# Antibody Fv design against an Adineta tetratricopeptide repeat protein

Target, a tetratricopeptide repeat protein from Adineta (possibly one domain of it): MGNYPKALSSHEKALEIRQQSLPPNHPNLAMSYNNIGLVYENMGNYSKARTFYEYAIQIGEQSLASNHPNLQNYRNNLEDVKNK

Starting Fv, numbered sequentially along each chain: VH: QVQLVQSGGEVKKPGASVKVSCKASGYTLTSHRMSWVRQAPGQGLEWMGWILPRYDLTNYEQKFQGRVTMTTDTSTGTAYMELRSLTSDDTAVYYCARTQWRVLLLHDYLYMDVWGQGTTVTVSS VL: DIQLTQSPDSLAVSLGERATINCKSSQSLEDSEHTAEGIAWYQQKPGQPPKLLIYWGSTRASGVPDRFSGSGSGTDFTLTISSLQAEDVAVYYCQQSDFDTLTFGGGTKVDIK

This is the structural model for those sequences.
């Protein structure tokens, strides 16, 4: 099993750096929020996982083509947990 | 001129269900979350949850999970809240409220900028 | 779970005087730059729905007079009415949110002395 507090801390630090250097709709921010969603899903915190996947989709819809593989992956992740 | 207009008051018996409607106008229903908040007589405000129709996503306060269902009909611009297995403790005014939110770092902050007029639900034998 | 304690429960203030309402959170958010971002204030008059006054801690909602201001950080937040008017007689609620948690304070009834 993973060390989820360390994984979250690492992703938060990366997110702070990216937010300081990237525009708010940058696709790397979407990826960061999707990865945070995955950590919360693995912890069983499905409500937070859903929120972060939704935000990854929101950012991705502003910056990626509608059929982009990453955007579809974020949508699949949300669908997998939205009823849990 | 954003407006939320709710269905009329209802009287219910214990064990029944109630479904309150909230018709939105002046904005696109799918572009915002919609919260439901209730207020028992002489009491404060209690948040029940929200729905975000764009992603078919709901989020219920733990007290109401299993008893509440929030839905929308985007063709009519109407949000619905259904509360099941009613008891006298569910007697309250129920509000729908358009909800704005902001995700910042690892936080999801929200506030409710437009409120419906309220729907009184009375649960009595 | 976040609990909000409002004080006082009721407050009587002379017309034109300052009214101060406090809201204290049971939990400190560790990001001090953004602790107020989850705070909103609402006004509710008898028989009416709540009305948004302040969001993101200190941002005044459209149409809300300048006499209303929000401030605070950490766990302590304040709504100030700098010069109370007759139409300000109401119950005031603070609200704190983060994710799936949204909590209202118990309310503060403001009356004219």
């Amino acid at each position: 099993m993973g060390n989820y507090p360390k994984a979250l801390s690492s992703h938060e630090k990366a997110l702070e750096i990216r937010q300081q250097s990237l525009p708010p709709n940058h696709p790397n921010l979407a990826m960061s929020y999707n990865n945070i969603g995955l950590v919360y899903e693995n912890m069983g915190n499905y409500s937070k996982a859903r929120t972060f996947y939704e935000y990854a989709i929101q950012i991705g819809e502003q910056s990626l083509a509608s059929n982009h593989p990453n955007l579809q992956n974020y949508r699949n992740n949300l669908e997998d947990v939205k009823n849990k | 001129q954003v407006q939320l207009v709710q269905s009329g008051g209802e009287v219910k018996k214990p064990g029944a269900s109630v479904k309150v409607s909230c018709k939105a106008s002046g904005y696109t229903l799918t572009s915002h979350r919609m919260s439901w908040v209730r207020q028992a007589p002489g009491q404060g405000l209690e948040w029940m949850g929200w729905i975000l129709p764009r992603y078919d996503l709901t989020n219920y306060e733990q007290k109401f999970q299993g008893r509440v269902t929030m839905t929308t009909d985007t063709s009519t611009g109407t949000a619905y809240m259904e509360l099941r297995s009613l008891t006298s403790d569910d007697t309250a005014v129920y509000y729908c409220a358009r909800t704005q939110w902001r995700v910042l770092l690892l936080h999801d902050y929200l506030y409710m900028d437009v409120w419906g007029q309220g729907t009184t639900v009375t649960v009595s034998s | 779970d976040i609990q909000l304690t409002q004080s006082p429960d009721s407050l009587a203030v002379s017309l034109g005087e300052r009214a101060t309402i406090n809201c204290k959170s049971s939990q400190s958010l560790e990001d001090s730059e953004h602790t107020a971002e989850g705070i909103a204030w609402y006004q509710q008059k008898p028989g009416q729905p709540p009305k948004l006054l302040i969001y993101w801690g200190s941002t005044r909602a459209s149409g809300v007079p300048d006499r209303f201001s929000g401030s605070g950080s950490g766990t302590d937040f304040t709504l100030t009415i700098s010069s109370l008017q007759a139409e300000d007689v109401a119950v005031y609620y603070c609200q704190q949110s983060d994710f799936d948690t949204l909590t209202f304070g118990g309310g503060t009834k403001v009356d004219i002395k």

All structures and outcomes here are computed predictions, not laboratory measurements.

## CDR-H2 and nearby positions

Step 1 makes heavy-chain R54L and Y55F, and the modelled interface deteriorates sharply. In the parent sequence, heavy-chain R54 forms a salt bridge with target E61, while heavy-chain Y55 lies against target E54, I57 and L78. The variant cannot be placed reliably. Leucine cannot pair with glutamate's charge, a plausible cause, although the tyrosine hydroxyl disappears too.

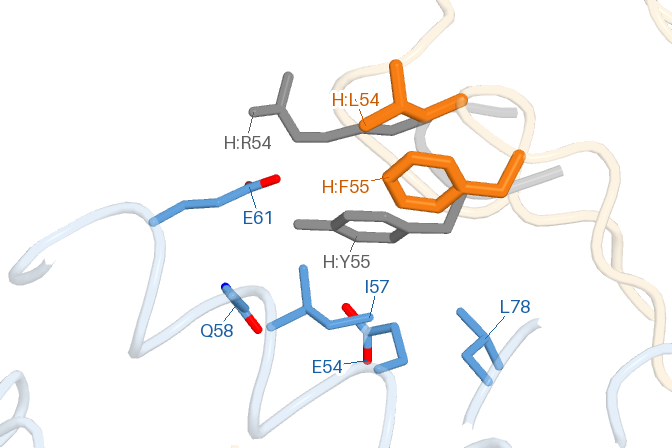
Heavy-chain R54L and Y55F laid onto the parent's pose near target E54, I57, E61 and L78, with old side chains gray, new ones orange and target residues blue. Dashes in these pictures mark polar contacts in a single prediction; the description keeps to bonds found in a majority of the models.

Step 2 makes heavy-chain D56S and W101S, the latter in CDR-H3, and the modelled interface improves. Position 56 only brushes target K82 either way, and S101 loses the tryptophan's faint contact with target E54 and Q58. Heavy-chain R33 now forms a salt bridge with target E54, which heavy-chain L57 leaves. Removing a bulky ring and a negative charge may favor that pairing, even though light-chain D31 ends up near the similarly charged target E12. Both changes enter the parent sequence.

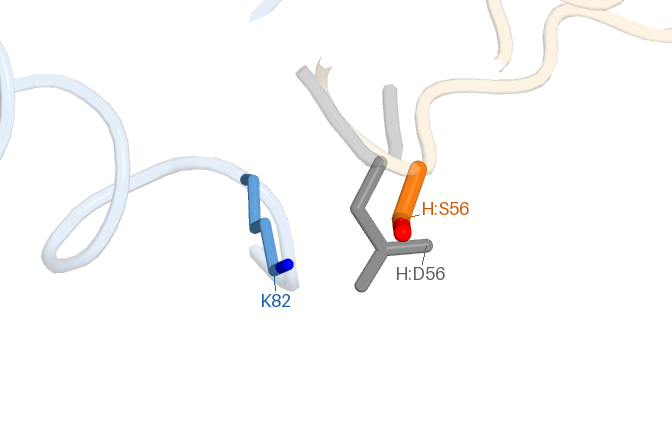
Heavy-chain D56S beside target K82.

## The light-chain loops and CDR-H3

With light-chain H34Y and G38P in step 3, the modelled interface deteriorates severely, leaving no dependable pose. Neither original CDR-L1 residue touches the target consistently, so contacts do not explain this. Proline might distort a backbone that needs glycine's flexibility.

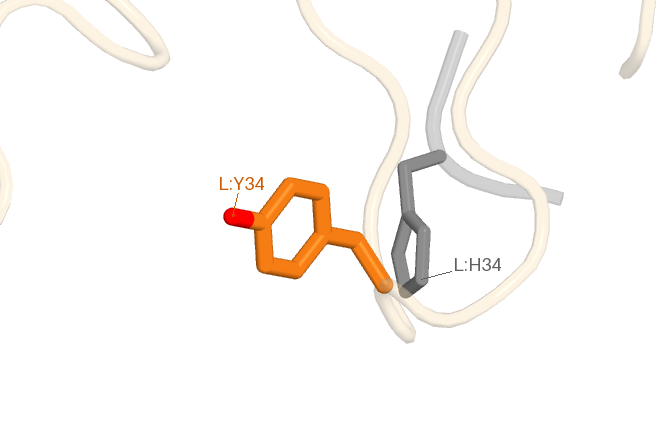
Light-chain H34Y laid onto the parent's pose, with no target residue close enough to draw.

Step 4 pairs heavy-chain L104N with light-chain F99W, and the modelled interface deteriorates greatly. Heavy-chain L104 only grazes target Y33, whereas light-chain F99, in CDR-L3, rests against target K48, T51 and F52. The variant's placement is uncertain. Tryptophan may be too large here, or asparagine may unsettle CDR-H3.

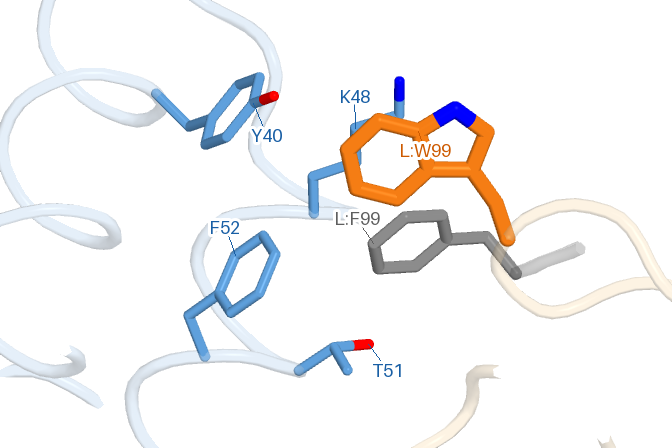
Light-chain F99W laid onto the parent's pose among target Y40, K48, T51 and F52.

Heavy-chain S56Y and L106F, in step 5, bring a steep deterioration of the modelled interface. Heavy-chain S56 is peripheral, near target K82, but heavy-chain L106 nestles against target E12, I36 and F52. No convincing pose emerges, and either added ring could crowd its surroundings.

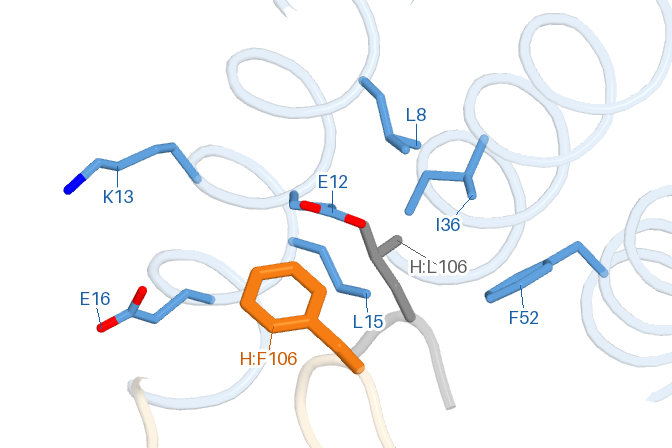
Heavy-chain L106F near target E12, I36 and F52.

Step 6 introduces heavy-chain V103L and D108L, and the modelled interface improves greatly. Both keep their partners: target Y33, F52 and Y55 for position 103, and target T51 for position 108. The longer leucine may fill the aromatic patch better, while replacing aspartate may spare the cost of burying a charge. Heavy-chain S101 also gains a hydrogen bond to target Y55, and light-chain D31 is no longer close to target E12. Both changes join the parent sequence, their separate contributions unknown.

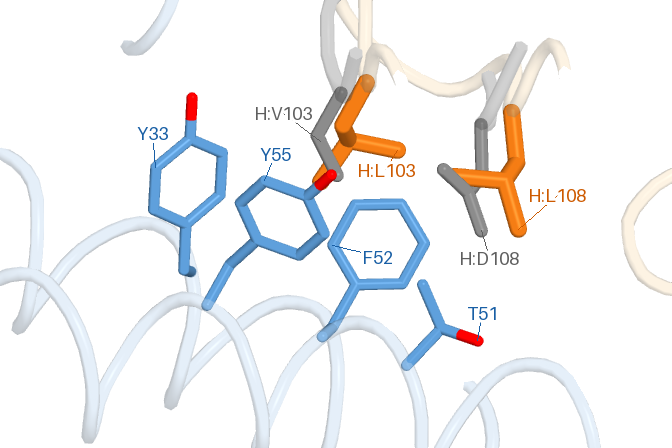
Heavy-chain V103L and D108L with target Y33, T51, F52 and Y55.

In step 7, heavy-chain L105T and light-chain F99I make the modelled interface deteriorate. Heavy-chain L105 sits against target E12, L15 and E16, but the shorter threonine only skims that area. Light-chain I99 keeps the phenylalanine's partners, suggesting that position 105 is the greater loss. New contacts elsewhere, including a hydrogen bond from light-chain D100 to target S47, do not compensate.

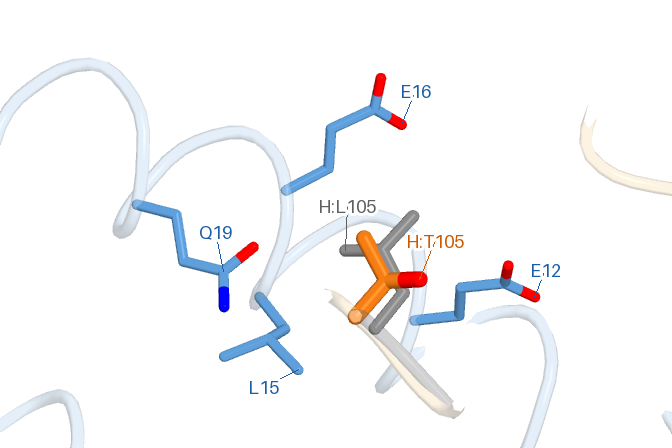
Heavy-chain L105T near target E12, L15, E16 and Q19.

Step 8 combines heavy-chain S56T with light-chain F99Y, and the modelled interface deteriorates. Position 56 stays marginal to target K82. Light-chain Y99 retains target K48 and T51 but loses F52, perhaps because its hydroxyl fits poorly and displaces the ring.

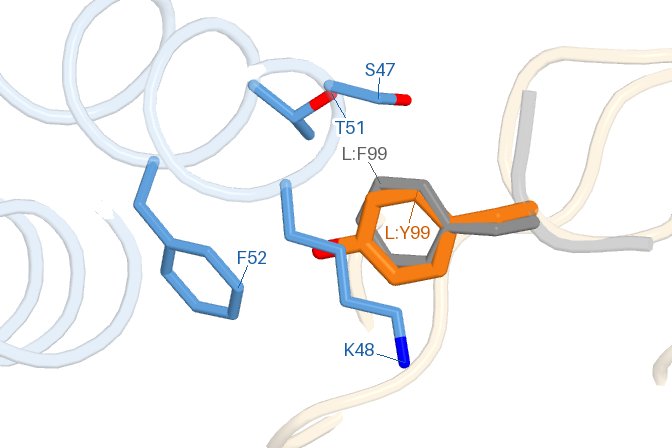
Light-chain F99Y with target S47, K48, T51 and F52.

## Packing across CDR-H2, CDR-H3 and CDR-L3

Heavy-chain Y55F and light-chain A36K, in step 9, leave the modelled interface about the same, and the parent sequence stands. Light-chain position 36 has no lasting target contact either way. Heavy-chain F55 keeps target E54, I57 and L78, adding Q58 and a backbone hydrogen bond to K82. The hydroxyl thus seems dispensable, pointing to heavy-chain R54L as the problem in step 1, albeit in a different background.

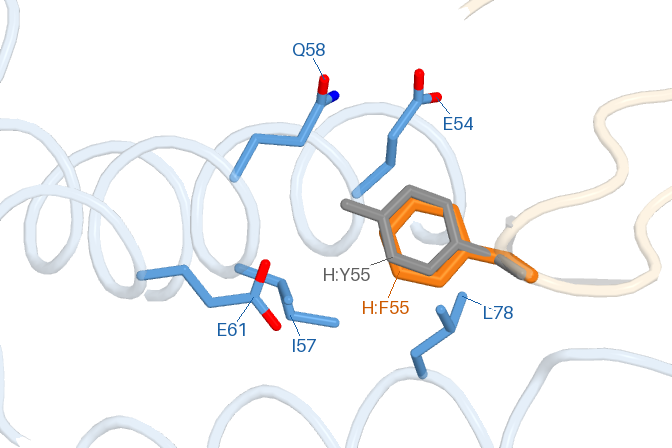
Heavy-chain Y55F among target E54, I57, Q58 and L78.

The changes in step 10 are heavy-chain Y55H and L105Q, and the modelled interface deteriorates. Histidine holds target I57 and L78 and gains a backbone hydrogen bond to K82, but loses E54. Glutamine keeps target E12 while giving up L15 and E16. Both replacements are more polar and may cover these helical surfaces less well.

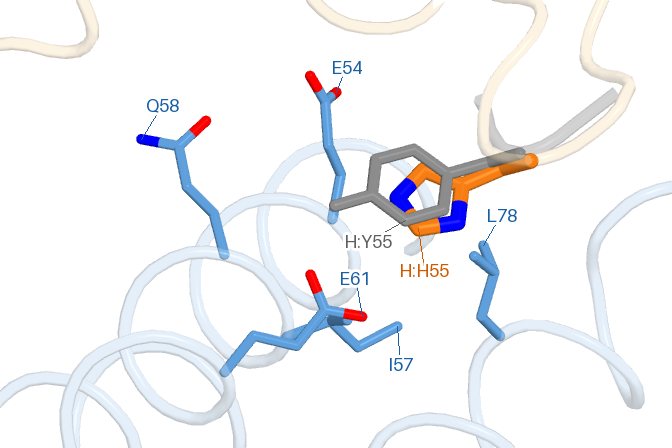
Heavy-chain Y55H near target E54, I57 and L78.

After heavy-chain L57G and L103E in step 11, the modelled interface deteriorates drastically and has no trustworthy pose. Glycine removes the side chain that meets target L78 and K82. Glutamate brings a charge to where leucine contacts target Y33, F52 and Y55. Either could be damaging.

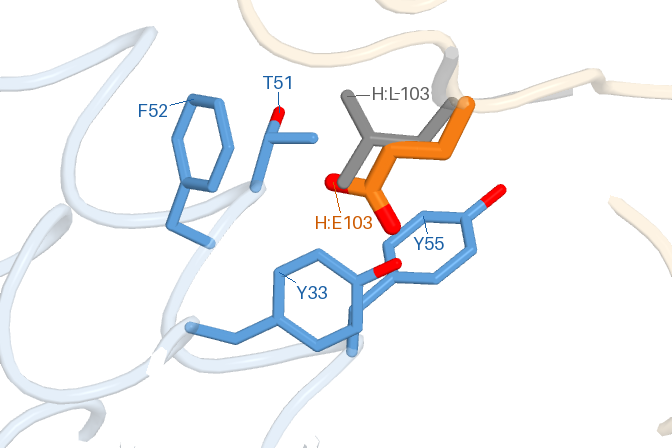
Heavy-chain L103E laid onto the parent's pose near target Y33, F52 and Y55.

Step 12 makes heavy-chain Y55D and light-chain F99Y, and the modelled interface deteriorates sharply. Aspartate keeps target L78 but loses I57 and puts a negative charge near target E54. The neighboring heavy-chain R54 loses its salt bridge to target E61, and light-chain Y99 again misses target F52. Repulsion and the missing ring plausibly explain why this fares worse than step 8.

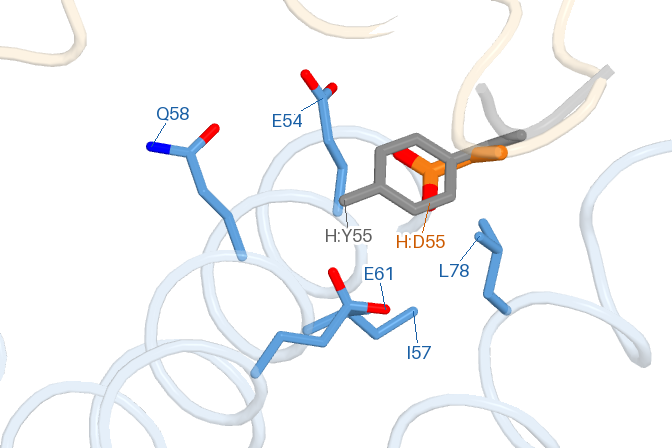
Heavy-chain Y55D near target E54, I57, E61 and L78.

With heavy-chain L105F and L108F in step 13, the modelled interface deteriorates. Both rings keep the leucines' partners. Heavy-chain F105 adds a backbone hydrogen bond to target Q19, and heavy-chain F108 reaches target Y55 as well as T51. The contacts do not account for the decline, though the extra bulk might strain the loop.

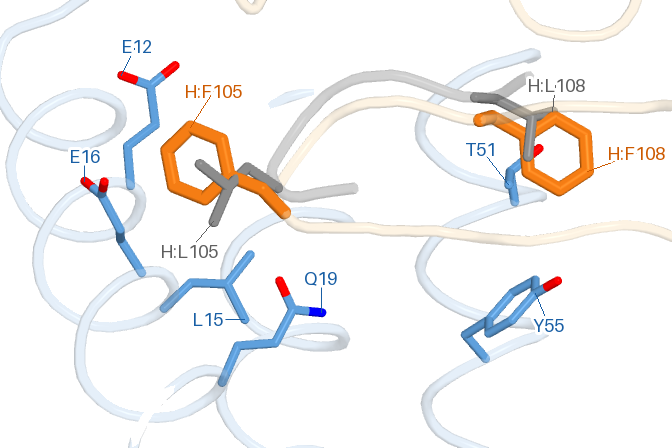
Heavy-chain L105F and L108F with target E12, L15, E16, Q19, T51 and Y55.

Step 14 brings heavy-chain Y55T and L57F, and a large deterioration of the modelled interface follows. Threonine loses target I57 and only grazes E54, L78 and K82. Phenylalanine keeps target L78 and K82 and extends to R50 and E54. That wider reach apparently cannot replace the ring at heavy-chain position 55.

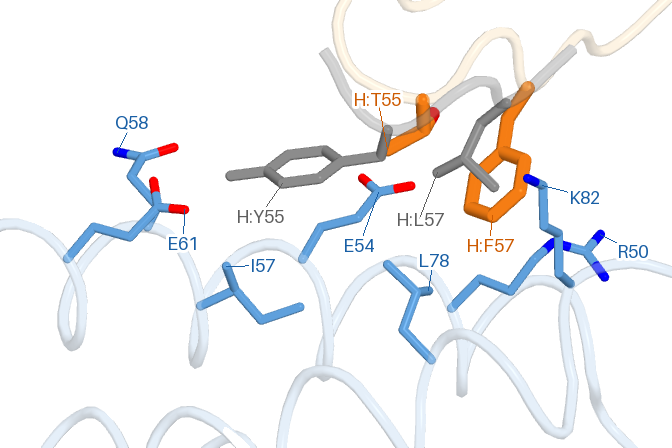
Heavy-chain Y55T and L57F near target R50, E54, I57, L78 and K82.

In step 15, heavy-chain S101G and light-chain F99Y cause the modelled interface to deteriorate. Glycine still hydrogen-bonds to target Y55, through its backbone, but light-chain Y99 keeps only target K48, losing T51 and F52. Every variant with this tyrosine loses target F52 and fares worse, though it is never tested alone.

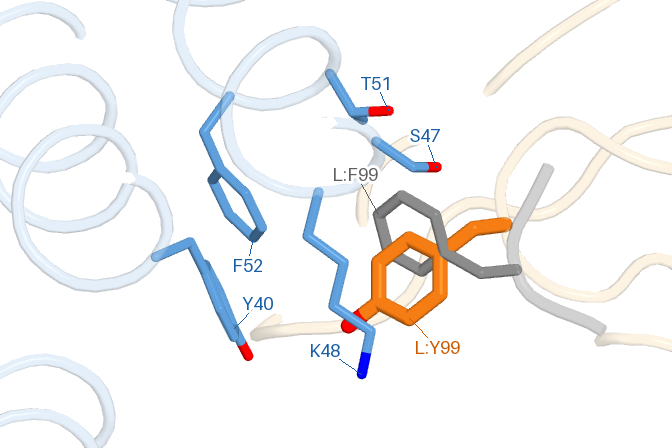
Light-chain F99Y near target K48, T51 and F52.

## The whole interface

The best design comes from step 6 and carries heavy-chain D56S, W101S, V103L and D108L. Its modelled interface is confidently predicted and greatly improved over the start.

Final sequence: VH: QVQLVQSGGEVKKPGASVKVSCKASGYTLTSHRMSWVRQAPGQGLEWMGWILPRYSLTNYEQKFQGRVTMTTDTSTGTAYMELRSLTSDDTAVYYCARTQSRLLLLHLYLYMDVWGQGTTVTVSS VL: DIQLTQSPDSLAVSLGERATINCKSSQSLEDSEHTAEGIAWYQQKPGQPPKLLIYWGSTRASGVPDRFSGSGSGTDFTLTISSLQAEDVAVYYCQQSDFDTLTFGGGTKVDIK

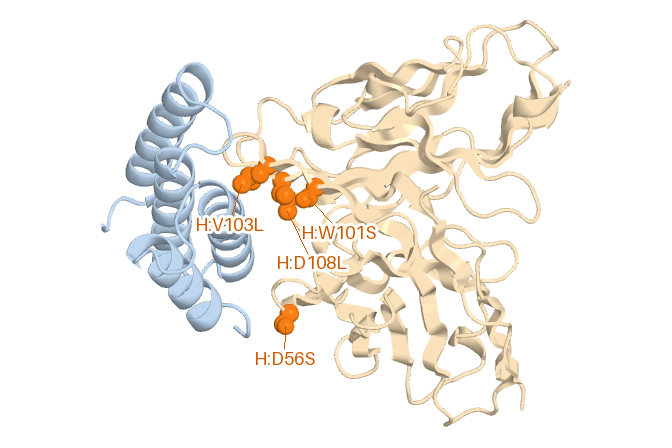
The final complex, with the target pale blue, the binder pale orange and side chains that differ from the start as orange spheres.

The predictions favor a leucine-rich CDR-H3: heavy-chain L103 on target Y33, F52 and Y55, L105 on E12, L15 and E16, L106 on E12, I36 and F52, and L108 on T51. Light-chain F99 completes this patch against target K48, T51 and F52.

In CDR-H2, they favor tyrosine or phenylalanine at heavy-chain 55 against target E54, I57 and L78, flanked by heavy-chain L52 on target E54 and heavy-chain L57 on target L78 and K82. Heavy-chain R33 and R54 supply positive charges for target E54 and E61, respectively. Serines suit heavy-chain 56 and 101, the latter hydrogen-bonding to target Y55.

Since all changes come in pairs, what to avoid is inferred: removing heavy-chain R54, adding acidic residues near target E54 or the aromatic patch, replacing the contacting CDR-H3 leucines with polar or aromatic side chains, and enlarging light-chain F99.